# Editing an antibody Fv against a DUF3558 domain-containing protein

Pseudonocardiaceae target (residues unprefixed): MNRIRMWLAVALAASALTGCAYSINGTPVPMAGGEAATSASTTSSSSGGAPKIAKQRTVAGVDPCKLLTADDLKPIGKLTKDPARKDDVIQESCQYVVDDGSAGGRSVVTALYQQYEQVRARQGKGHEEVVDGHSAWVYCDAGSGDMACTATIAVNKNRSVLVAMTTKTGVADQVLATMQPLMKAVLSRMPLA

Starting Fv (heavy H:, light L:, each numbered sequentially): VH: EVQLLESGGGLVQPGGSLRLSCAASGFTLSARHMAWVRQAPGKGLEWVSRITPMFDIIHYADSVKGRFTISRDNSKNTLYLQMNSLRAEDTAVYYCAGSASSDPNGIFYIFEDYLAHWGQGTLVTVSS VL: DIQMTQSPSSLSASVGDRVTITCRASQSVDDKLAWYQQKPGKAPKLLIYKASTLQTGVPSRFSGSGSGTEFSLTISGLQPDDFATYYCQQLYRAPDTFGQGTKVEIK

A model of the two together, with the target as the first chain:
């Protein structure tokens, strides 16, 4: 049985169905360690409490263009050019373009990113996975035939590292399966705090 | 204030070429879904092409595939449509359009591809 | 390609009327549907996205509903400013096809 179908079927769809849009009440939800943890019974339909963080890590001094290597990307394809910063699009981000045999190749993006709970609140249809003891919020959606998946891996209470991938004709399960080893590689390169 | 301003339209012979430009101000074009949509005189809207933010995934309508090329220059905040081998049926007003974002500091705009911002259009006439 | 079929092609209505325009997709597009208004000589204006979410600055008399293959746009209390052509667009799968349009004329 494909592990991706098992993950998608098991339980996380139910939590995504109960997730509320951030704007339902028109009231900001305090996600960054605010008082919501003590009194937030219904203000956001968060699927859980604080993320798992096995080893606290820092984003300080990290170059997102050094979080993946050509060897990490080899199962997908060969880098067609040097990894490039995309700070004008997403602050503290990097794009990796690999030749996977398709027209235009495939892109992988890494970023030093937002607080895990903030991302979870905005991606209510996503689900939690655990990557080497760290909570990762995984969200996939199709747009105009493109499949895009993002994984937001908690590295400390205020920050995460993002791994994102799209394909022109891909299926979510295949994209997620391809992303799993990249998530591990990226996390392993985040310095201990 | 967001503004999209198309230019480069005009009269061209069948088989000719034109390059349309769309200058953006008030938002970062590279962080948006950008599209070309055309409308022949007296007709409905026809989607032509789209480029995604960050990942630069490009799609074309079958009617223009192999003849038109969408691209953007992030340093000039400008979208382009290179139109080659023009035909009479390419005669239309060409609109540049772009998506909005509910989270301008995040990646969520890659999932938000509805066209919230539109230019005034530029007319392309291909006379036989 | 996903075909989007609007109904009716045109309609005439009076100020104050409730009008409903439908859009049918040839296959499911989930909630990936937008509605646009276009007045003669002007660019389209986004009204509704994700089938039912009202764009900022659009009057509340506009509403959208539906999912999958059947969608509708409703104008409650039609105003003279609503005289226009309306288009649906799916954004589920390229090409990002538009419906053929519905012209709303004020009696």
């Amino acid at each position: 049985m494909n592990r991706i179908r098992m993950w998608l079927a098991v339980a996380l769809a139910a939590s995504a169905l109960t997730g509320c849009a951030y704007s339902i009440n028109g009231t900001p939800v305090p996600m960054a360690g605010g008082e919501a943890a003590t009194s937030a019974s219904t203000t956001s339909s968060s699927s859980g409490g604080a993320p798992k963080i096995a080893k606290q890590r820092t984003v300080a001094g990290v170059d997102p263009c050094k979080l993946l290597t050509a060897d990490d990307l080899k199962p997908i394809g060969k880098l067609t050019k040097d990894p490039a910063r995309k700070d004008d699009v997403i602050q503290e981000s990097c794009q990796y373009v690999v030749d996977d045999g398709s027209a235009g190749g495939r892109s992988v993006v890494t970023a030093l990113y937002q607080q895990y709970e903030q991302v979870r609140a905005r991606q209510g249809k996503g689900h939690e996975e655990v990557v080497d003891g760290h909570s990762a919020w995984v969200y996939c959606d199709a747009g105009s035939g493109d499949m895009a998946c993002t994984a937001t891996i908690a590295v400390n209470k205020n920050r995460s590292v993002l791994v994102a991938m799209t394909t022109k004709t891909g299926v979510a399960d295949q994209v997620l399966a391809t992303m799993q080893p990249l998530m591990k590689a990226v996390l392993s390169r985040m310095p201990l705090a | 204030e967001v503004q999209l301003l198309e230019s480069g339209g005009g009269l061209v012979q069948p088989g000719g070429s034109l390059r349309l430009s769309c200058a953006a101000s008030g938002f970062t074009l590279s962080a948006r879904h950008m599209a070309w949509v055309r409308q022949a005189p007296g007709k409905g809207l026809e989607w032509v092409s789209r480029i995604t933010p960050m990942f630069d995934i490009i799609h074309y309508a079958d009617s223009v595939k192999g003849r038109f090329t969408i691209s953007r220059d992030n340093s000039k905040n400008t979208l382009y449509l290179q139109m080659n081998s023009l035909r009479a049926e390419d005669t239309a007003v060409y609109y540049c359009a772009g998506s909005a974002s509910s989270d301008p500091n995040g990646i969520f705009y890659i999932f938000e591809d509805y066209l919230a911002h539109w230019g005034q259009g530029t007319l392309v006439t291909v006379s036989s | 390609d996903i075909q989007m079929t609007q109904s009716p092609s045109s309609l005439s209505a009076s100020v104050g009327d409730r009008v409903t325009i439908t859009c049918r997709a040839s296959q499911s597009v989930d909630d990936k549907l937008a509605w646009y208004q276009q007045k003669p000589g002007k660019a389209p204006k986004l009204l509704i996205y994700k089938a039912s979410t009202l764009q900022t600055g659009v009057p509340s008399r506009f509403s959208g509903s539906g999912s999958g293959t059947e969608f509708s746009l409703t104008i409650s209390g039609l105003q003279p400013d609503d005289f226009a052509t309306y288009y649906c667009q799916q954004l589920y799968r390229a090409p990002d096809t538009f419906g053929q349009g519905t012209k709303v004329e004020i009696k």

All structures, and all gains, losses and ties in binding, are computed rather than measured.

## H:S30→Y + H:I57→W + H:G106→L

H:S30 hydrogen-bonds to D88, H:I57 rests against D146, T166 and K168, and H:G106 grazes I90. Do these edits raise, lower or preserve predicted binding?

They lower it sharply. H:Y30 reaches K86 and H:W57 adds contacts, but the pose shifts and H:F55 loses A164 and M165. The added bulk may displace existing packing.

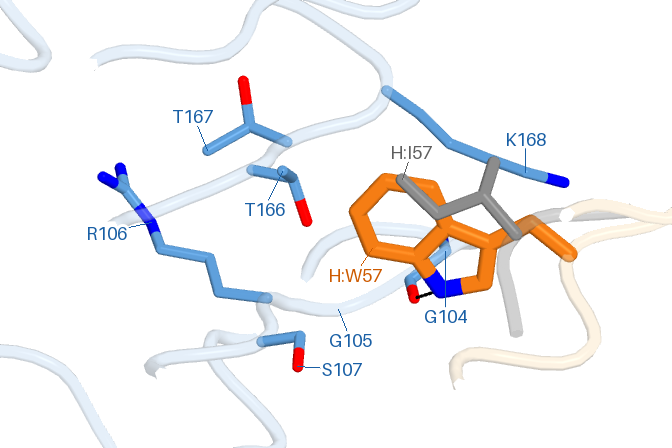
H:I57→W near R106, T166 and K168, with the old side chain gray, the new one orange and target residues blue. Throughout, dashed lines are the polar contacts of just the one model drawn; the text follows the consensus of the predictions, so the two can differ.

## H:T28→F + H:F55→R + H:Y109→H

H:T28 brushes D88, H:F55 covers S107, V109 and A164–T166, and H:Y109 hydrogen-bonds to V89's backbone. Is predicted binding worse or better?

Much worse, with no reliable pose. Placing charged arginine on a largely uncharged patch is one plausible cause.

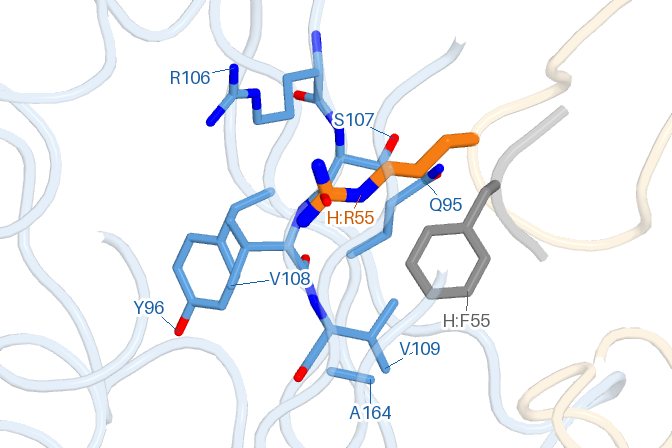
H:F55→R overlaid on the parent pose, near S107, V109 and A164.

## H:L29→I + H:M54→L + H:I57→S

H:L29 makes no lasting target contact, H:M54 nestles against K86, V89, I90 and V109, and H:I57 lies beside D146. Is this candidate a predicted upgrade?

Yes, and it becomes the parent sequence. H:L54 keeps methionine's contacts, H:S57 hydrogen-bonds to D146, and bonds around S144 rearrange as the pose shifts. A small hydroxyl probably suits the acidic neighbor, though no edit is tested alone.

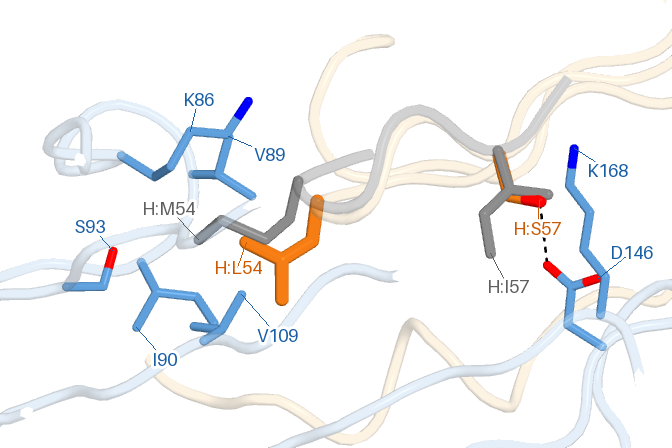
H:M54→L and H:I57→S with V89, I90, V109 and D146.

## H:I110→L + L:D96→H

H:I110 skims A148 and T150, and L:D96 skims S144 and G145. Does the pair raise, lower or preserve modelled binding?

It lowers it greatly. L:H96 bonds to G143's backbone, but H:Y109 leaves V89 and H:D113 loses its bond to S144's backbone. These lightly touching residues may help position the heavy CDR3 loop.

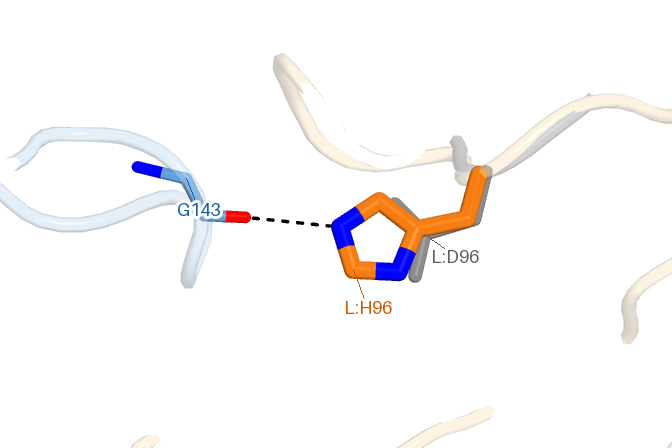
L:D96→H near G143, with the parent overlaid on the new pose.

## H:F55→M + L:A94→V

H:F55 spans the patch around V109, while L:A94 just reaches G145. Is binding expected to be worse or better?

Worse. L:V94 meets S144, but H:M55 retains only S107 and T166. A flexible chain seems to cover this strand surface less well than a flat ring.

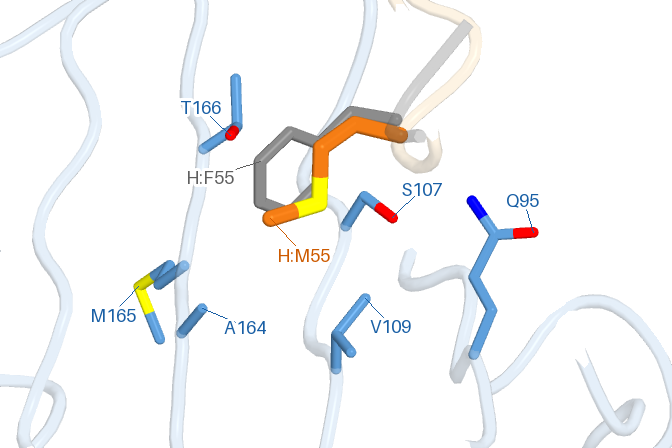
H:F55→M with S107, V109, A164 and T166.

## H:T52→S + L:D96→H

H:T52 lightly touches S144 and D146, and L:D96 borders S144 and G145. Does this upgrade the parent sequence's predicted binding?

No, it's a downgrade. H:S52 loses contact, and H:I58 and H:H59 release K168. Both L:H96 candidates lose H:D113's bond to S144's backbone, suggesting that histidine disturbs this corner.

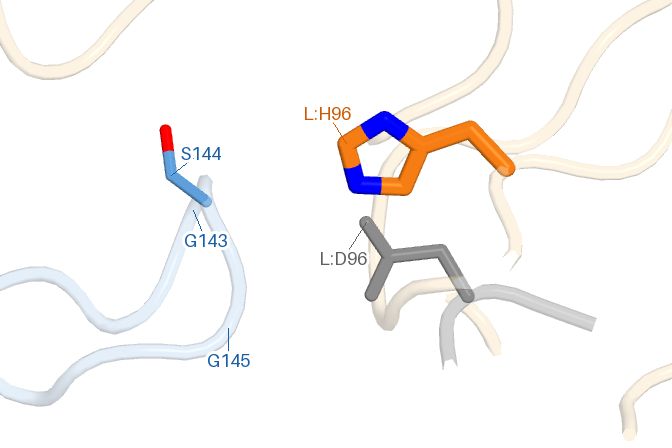
L:D96→H beside G143, S144 and G145.

## H:D56→L + H:F108→Y + H:D113→G

H:D56 forms a salt bridge with K86, H:F108 contacts V119, R122, Q123 and Y139, and H:D113 hydrogen-bonds to S144. Does computed binding rise, fall or hold?

It falls. The pose shifts, H:L56 only grazes Q95 and V97, and positions H:108 and H:113 disengage. Removing two carboxylates with polar partners may be responsible.

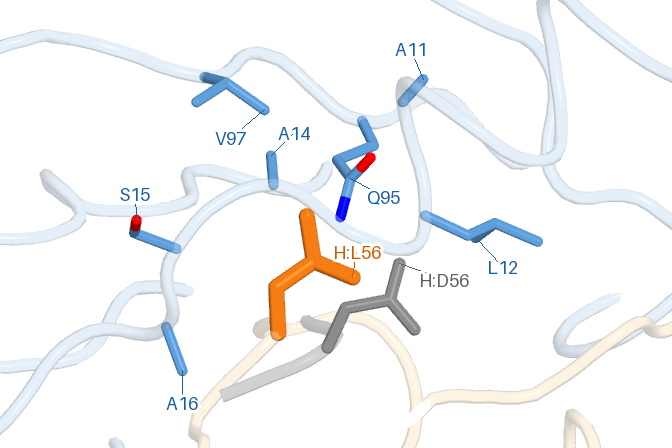
H:D56→L near Q95 and V97, with the parent overlaid on the new pose.

## H:D56→E + L:T56→A + L:Y92→M

H:D56 pairs with K86, L:T56 has no steady partner, and L:Y92 leans on A142. Is modelled binding worse or better?

Neither; it is about unchanged, and the parent sequence stays. H:E56 loses the salt bridge, while L:M92 gains a backbone bond with G145 and L:D96 bonds to S144. Gains may offset losses.

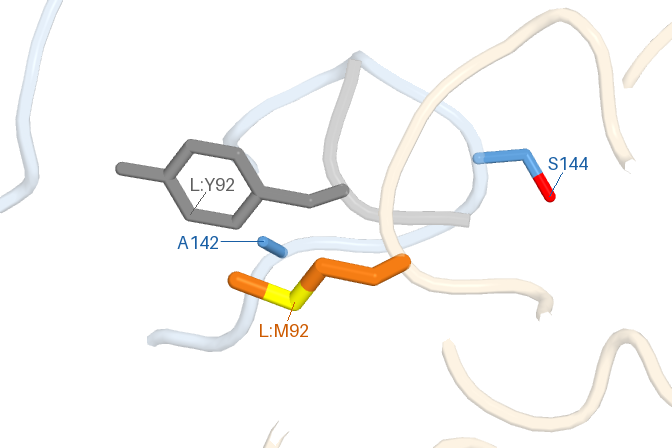
L:Y92→M beside A142 and S144.

## H:L54→R + H:I58→W + L:R93→T

H:L54 sits against V89, I90 and V109, H:I58's backbone bonds to K168, and L:R93 brushes G145. Is this an expected upgrade in binding?

No, it's a steep downgrade, and no dependable pose emerges. Arginine among hydrophobic side chains, near positive K86, is a reasonable suspect.

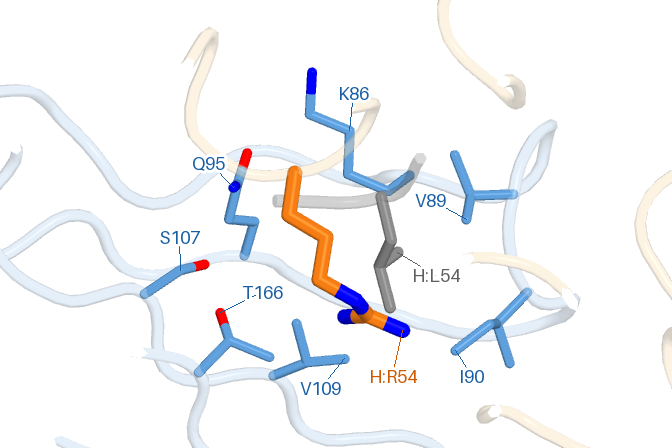
H:L54→R with K86, V89, I90 and V109.

## H:G106→N + H:F108→Y

H:G106 skims I90, Y113 and Q114, while H:F108 lies against V119, R122, Q123 and Y139. Do the edits raise, lower or preserve predicted binding?

They raise it, giving a new parent sequence. H:N106 packs against R122, H:Y108 keeps the ring's contacts, and the backbones of H:P104 and H:N105 gain bonds to Q91 and R122. Replacing glycine may steady the loop. Tyrosine's earlier disengagement probably reflects its companion edits.

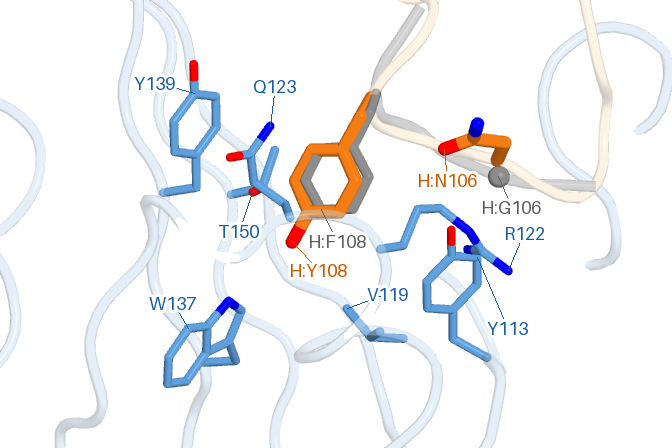
H:G106→N and H:F108→Y with V119, R122, Q123 and Y139.

## H:F55→Y + H:N105→L + L:D96→Y

H:F55 covers V109 and A164, H:N105's backbone bonds to Y113, Q114 and R122, and L:D96 grazes S144. Is computed binding worse or better?

Far worse, without a trustworthy pose to explain it. The H:55 patch may not welcome a hydroxyl, or a ring at L:96 may crowd the S144 loop.

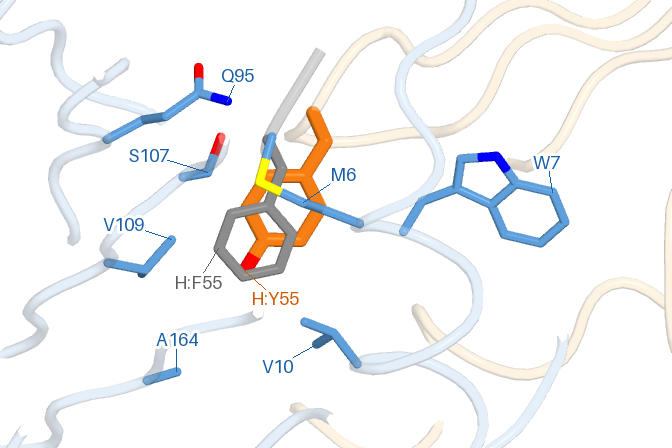
H:F55→Y near Q95, S107, V109 and A164.

## H:L54→Y + H:F55→W + H:F111→Y

H:L54 and H:F55 flank V109, and H:F111 rests on Y139, D141, G143, A148 and T150. Is enlarging all three a predicted upgrade?

No, it's a large downgrade. H:Y54 adds bonds to K86, S93 and C94, but H:W55 loses A164 and M165, and H:Y111 loses G143 and T150 while bonding to A148's backbone. Shape may matter more than extra hydrogen bonds.

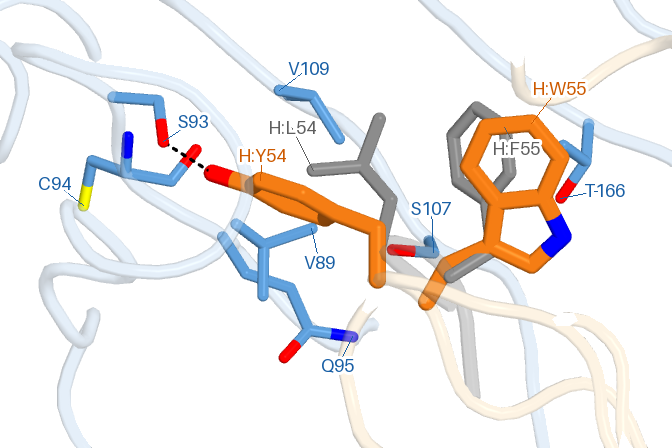
H:L54→Y and H:F55→W with S93, Q95, V109 and T166.

## H:I58→M + H:I107→V

H:I58 bonds to K168 through its backbone, and H:I107 contacts I90, Y113 and L162. Does expected binding rise, fall or hold?

It roughly holds, so the parent sequence stays. H:M58 keeps the bond, which needs no particular side chain. H:V107 keeps isoleucine's partners and adds T150, so either branched side chain appears to fit.

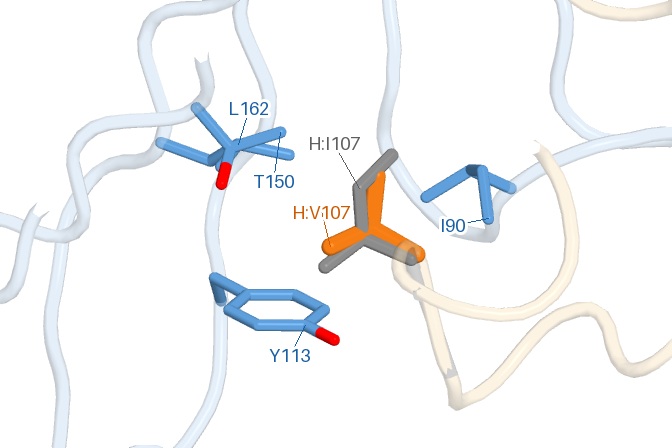
H:I107→V among I90, Y113, T150 and L162.

## H:L54→Y + H:P104→S

H:L54 touches V89, I90 and V109, and H:P104 shares a backbone bond with Q91. Is predicted binding worse or better?

Worse. H:Y54 again reaches S93 and C94, while H:S104 loses Q91. Both H:Y54 candidates lose the bonds from H:54's backbone and H:D56 to Q95, suggesting that the ring displaces this loop. Losing proline's rigidity may also contribute.

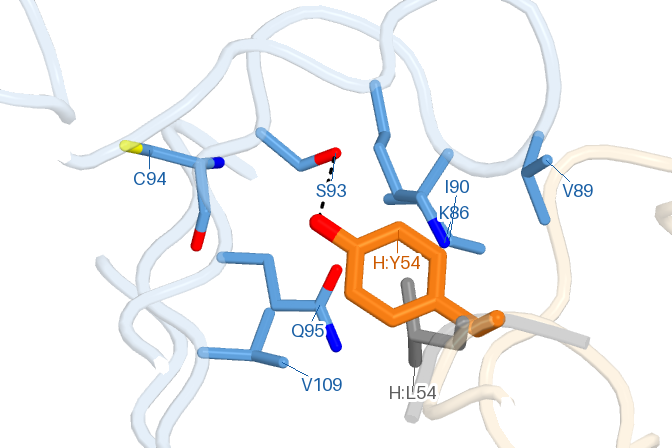
H:L54→Y with K86, S93, C94 and Q95.

## What this target wants

The best design carries H:L29→I + H:M54→L + H:I57→S + H:G106→N + H:F108→Y and is predicted to bind far better than the starting Fv.

Its sequence: VH: EVQLLESGGGLVQPGGSLRLSCAASGFTISARHMAWVRQAPGKGLEWVSRITPLFDSIHYADSVKGRFTISRDNSKNTLYLQMNSLRAEDTAVYYCAGSASSDPNNIYYIFEDYLAHWGQGTLVTVSS VL: DIQMTQSPSSLSASVGDRVTITCRASQSVDDKLAWYQQKPGKAPKLLIYKASTLQTGVPSRFSGSGSGTEFSLTISGLQPDDFATYYCQQLYRAPDTFGQGTKVEIK

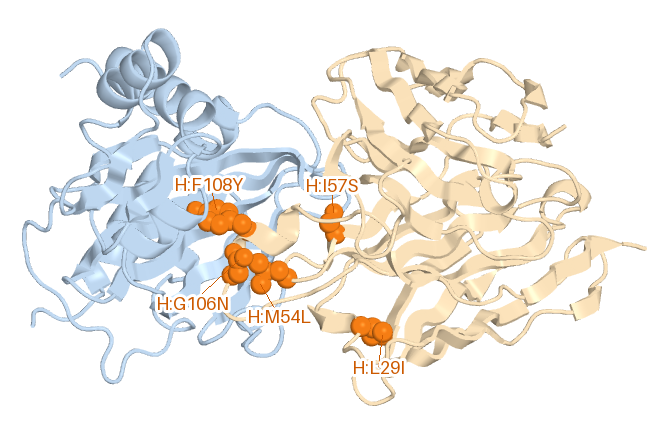
The final complex, with the target pale blue, the binder pale orange and changed side chains as orange spheres.

The predictions favor a hydrophobic center: leucine at H:54 against V89, I90 and V109, phenylalanine at H:55 across V109 and A164, and isoleucine or valine at H:107 against I90, Y113 and L162. Nearby, they favor tyrosine at H:108 with asparagine at H:106 around R122, and retain H:P104 by Q91 and H:F111 over Y139 and A148.

The edges favor polar partners: H:S57, H:R50 and H:H59 for D146, H:D113 for S144, and L:K32 for D141. H:D56 pairs with K86, although that bridge appears negotiable.

The models argue against arginine or tyrosine at H:54, the replacements tried for H:F55, and rings at L:96. Every edit comes with companions, so these individual preferences remain inferences.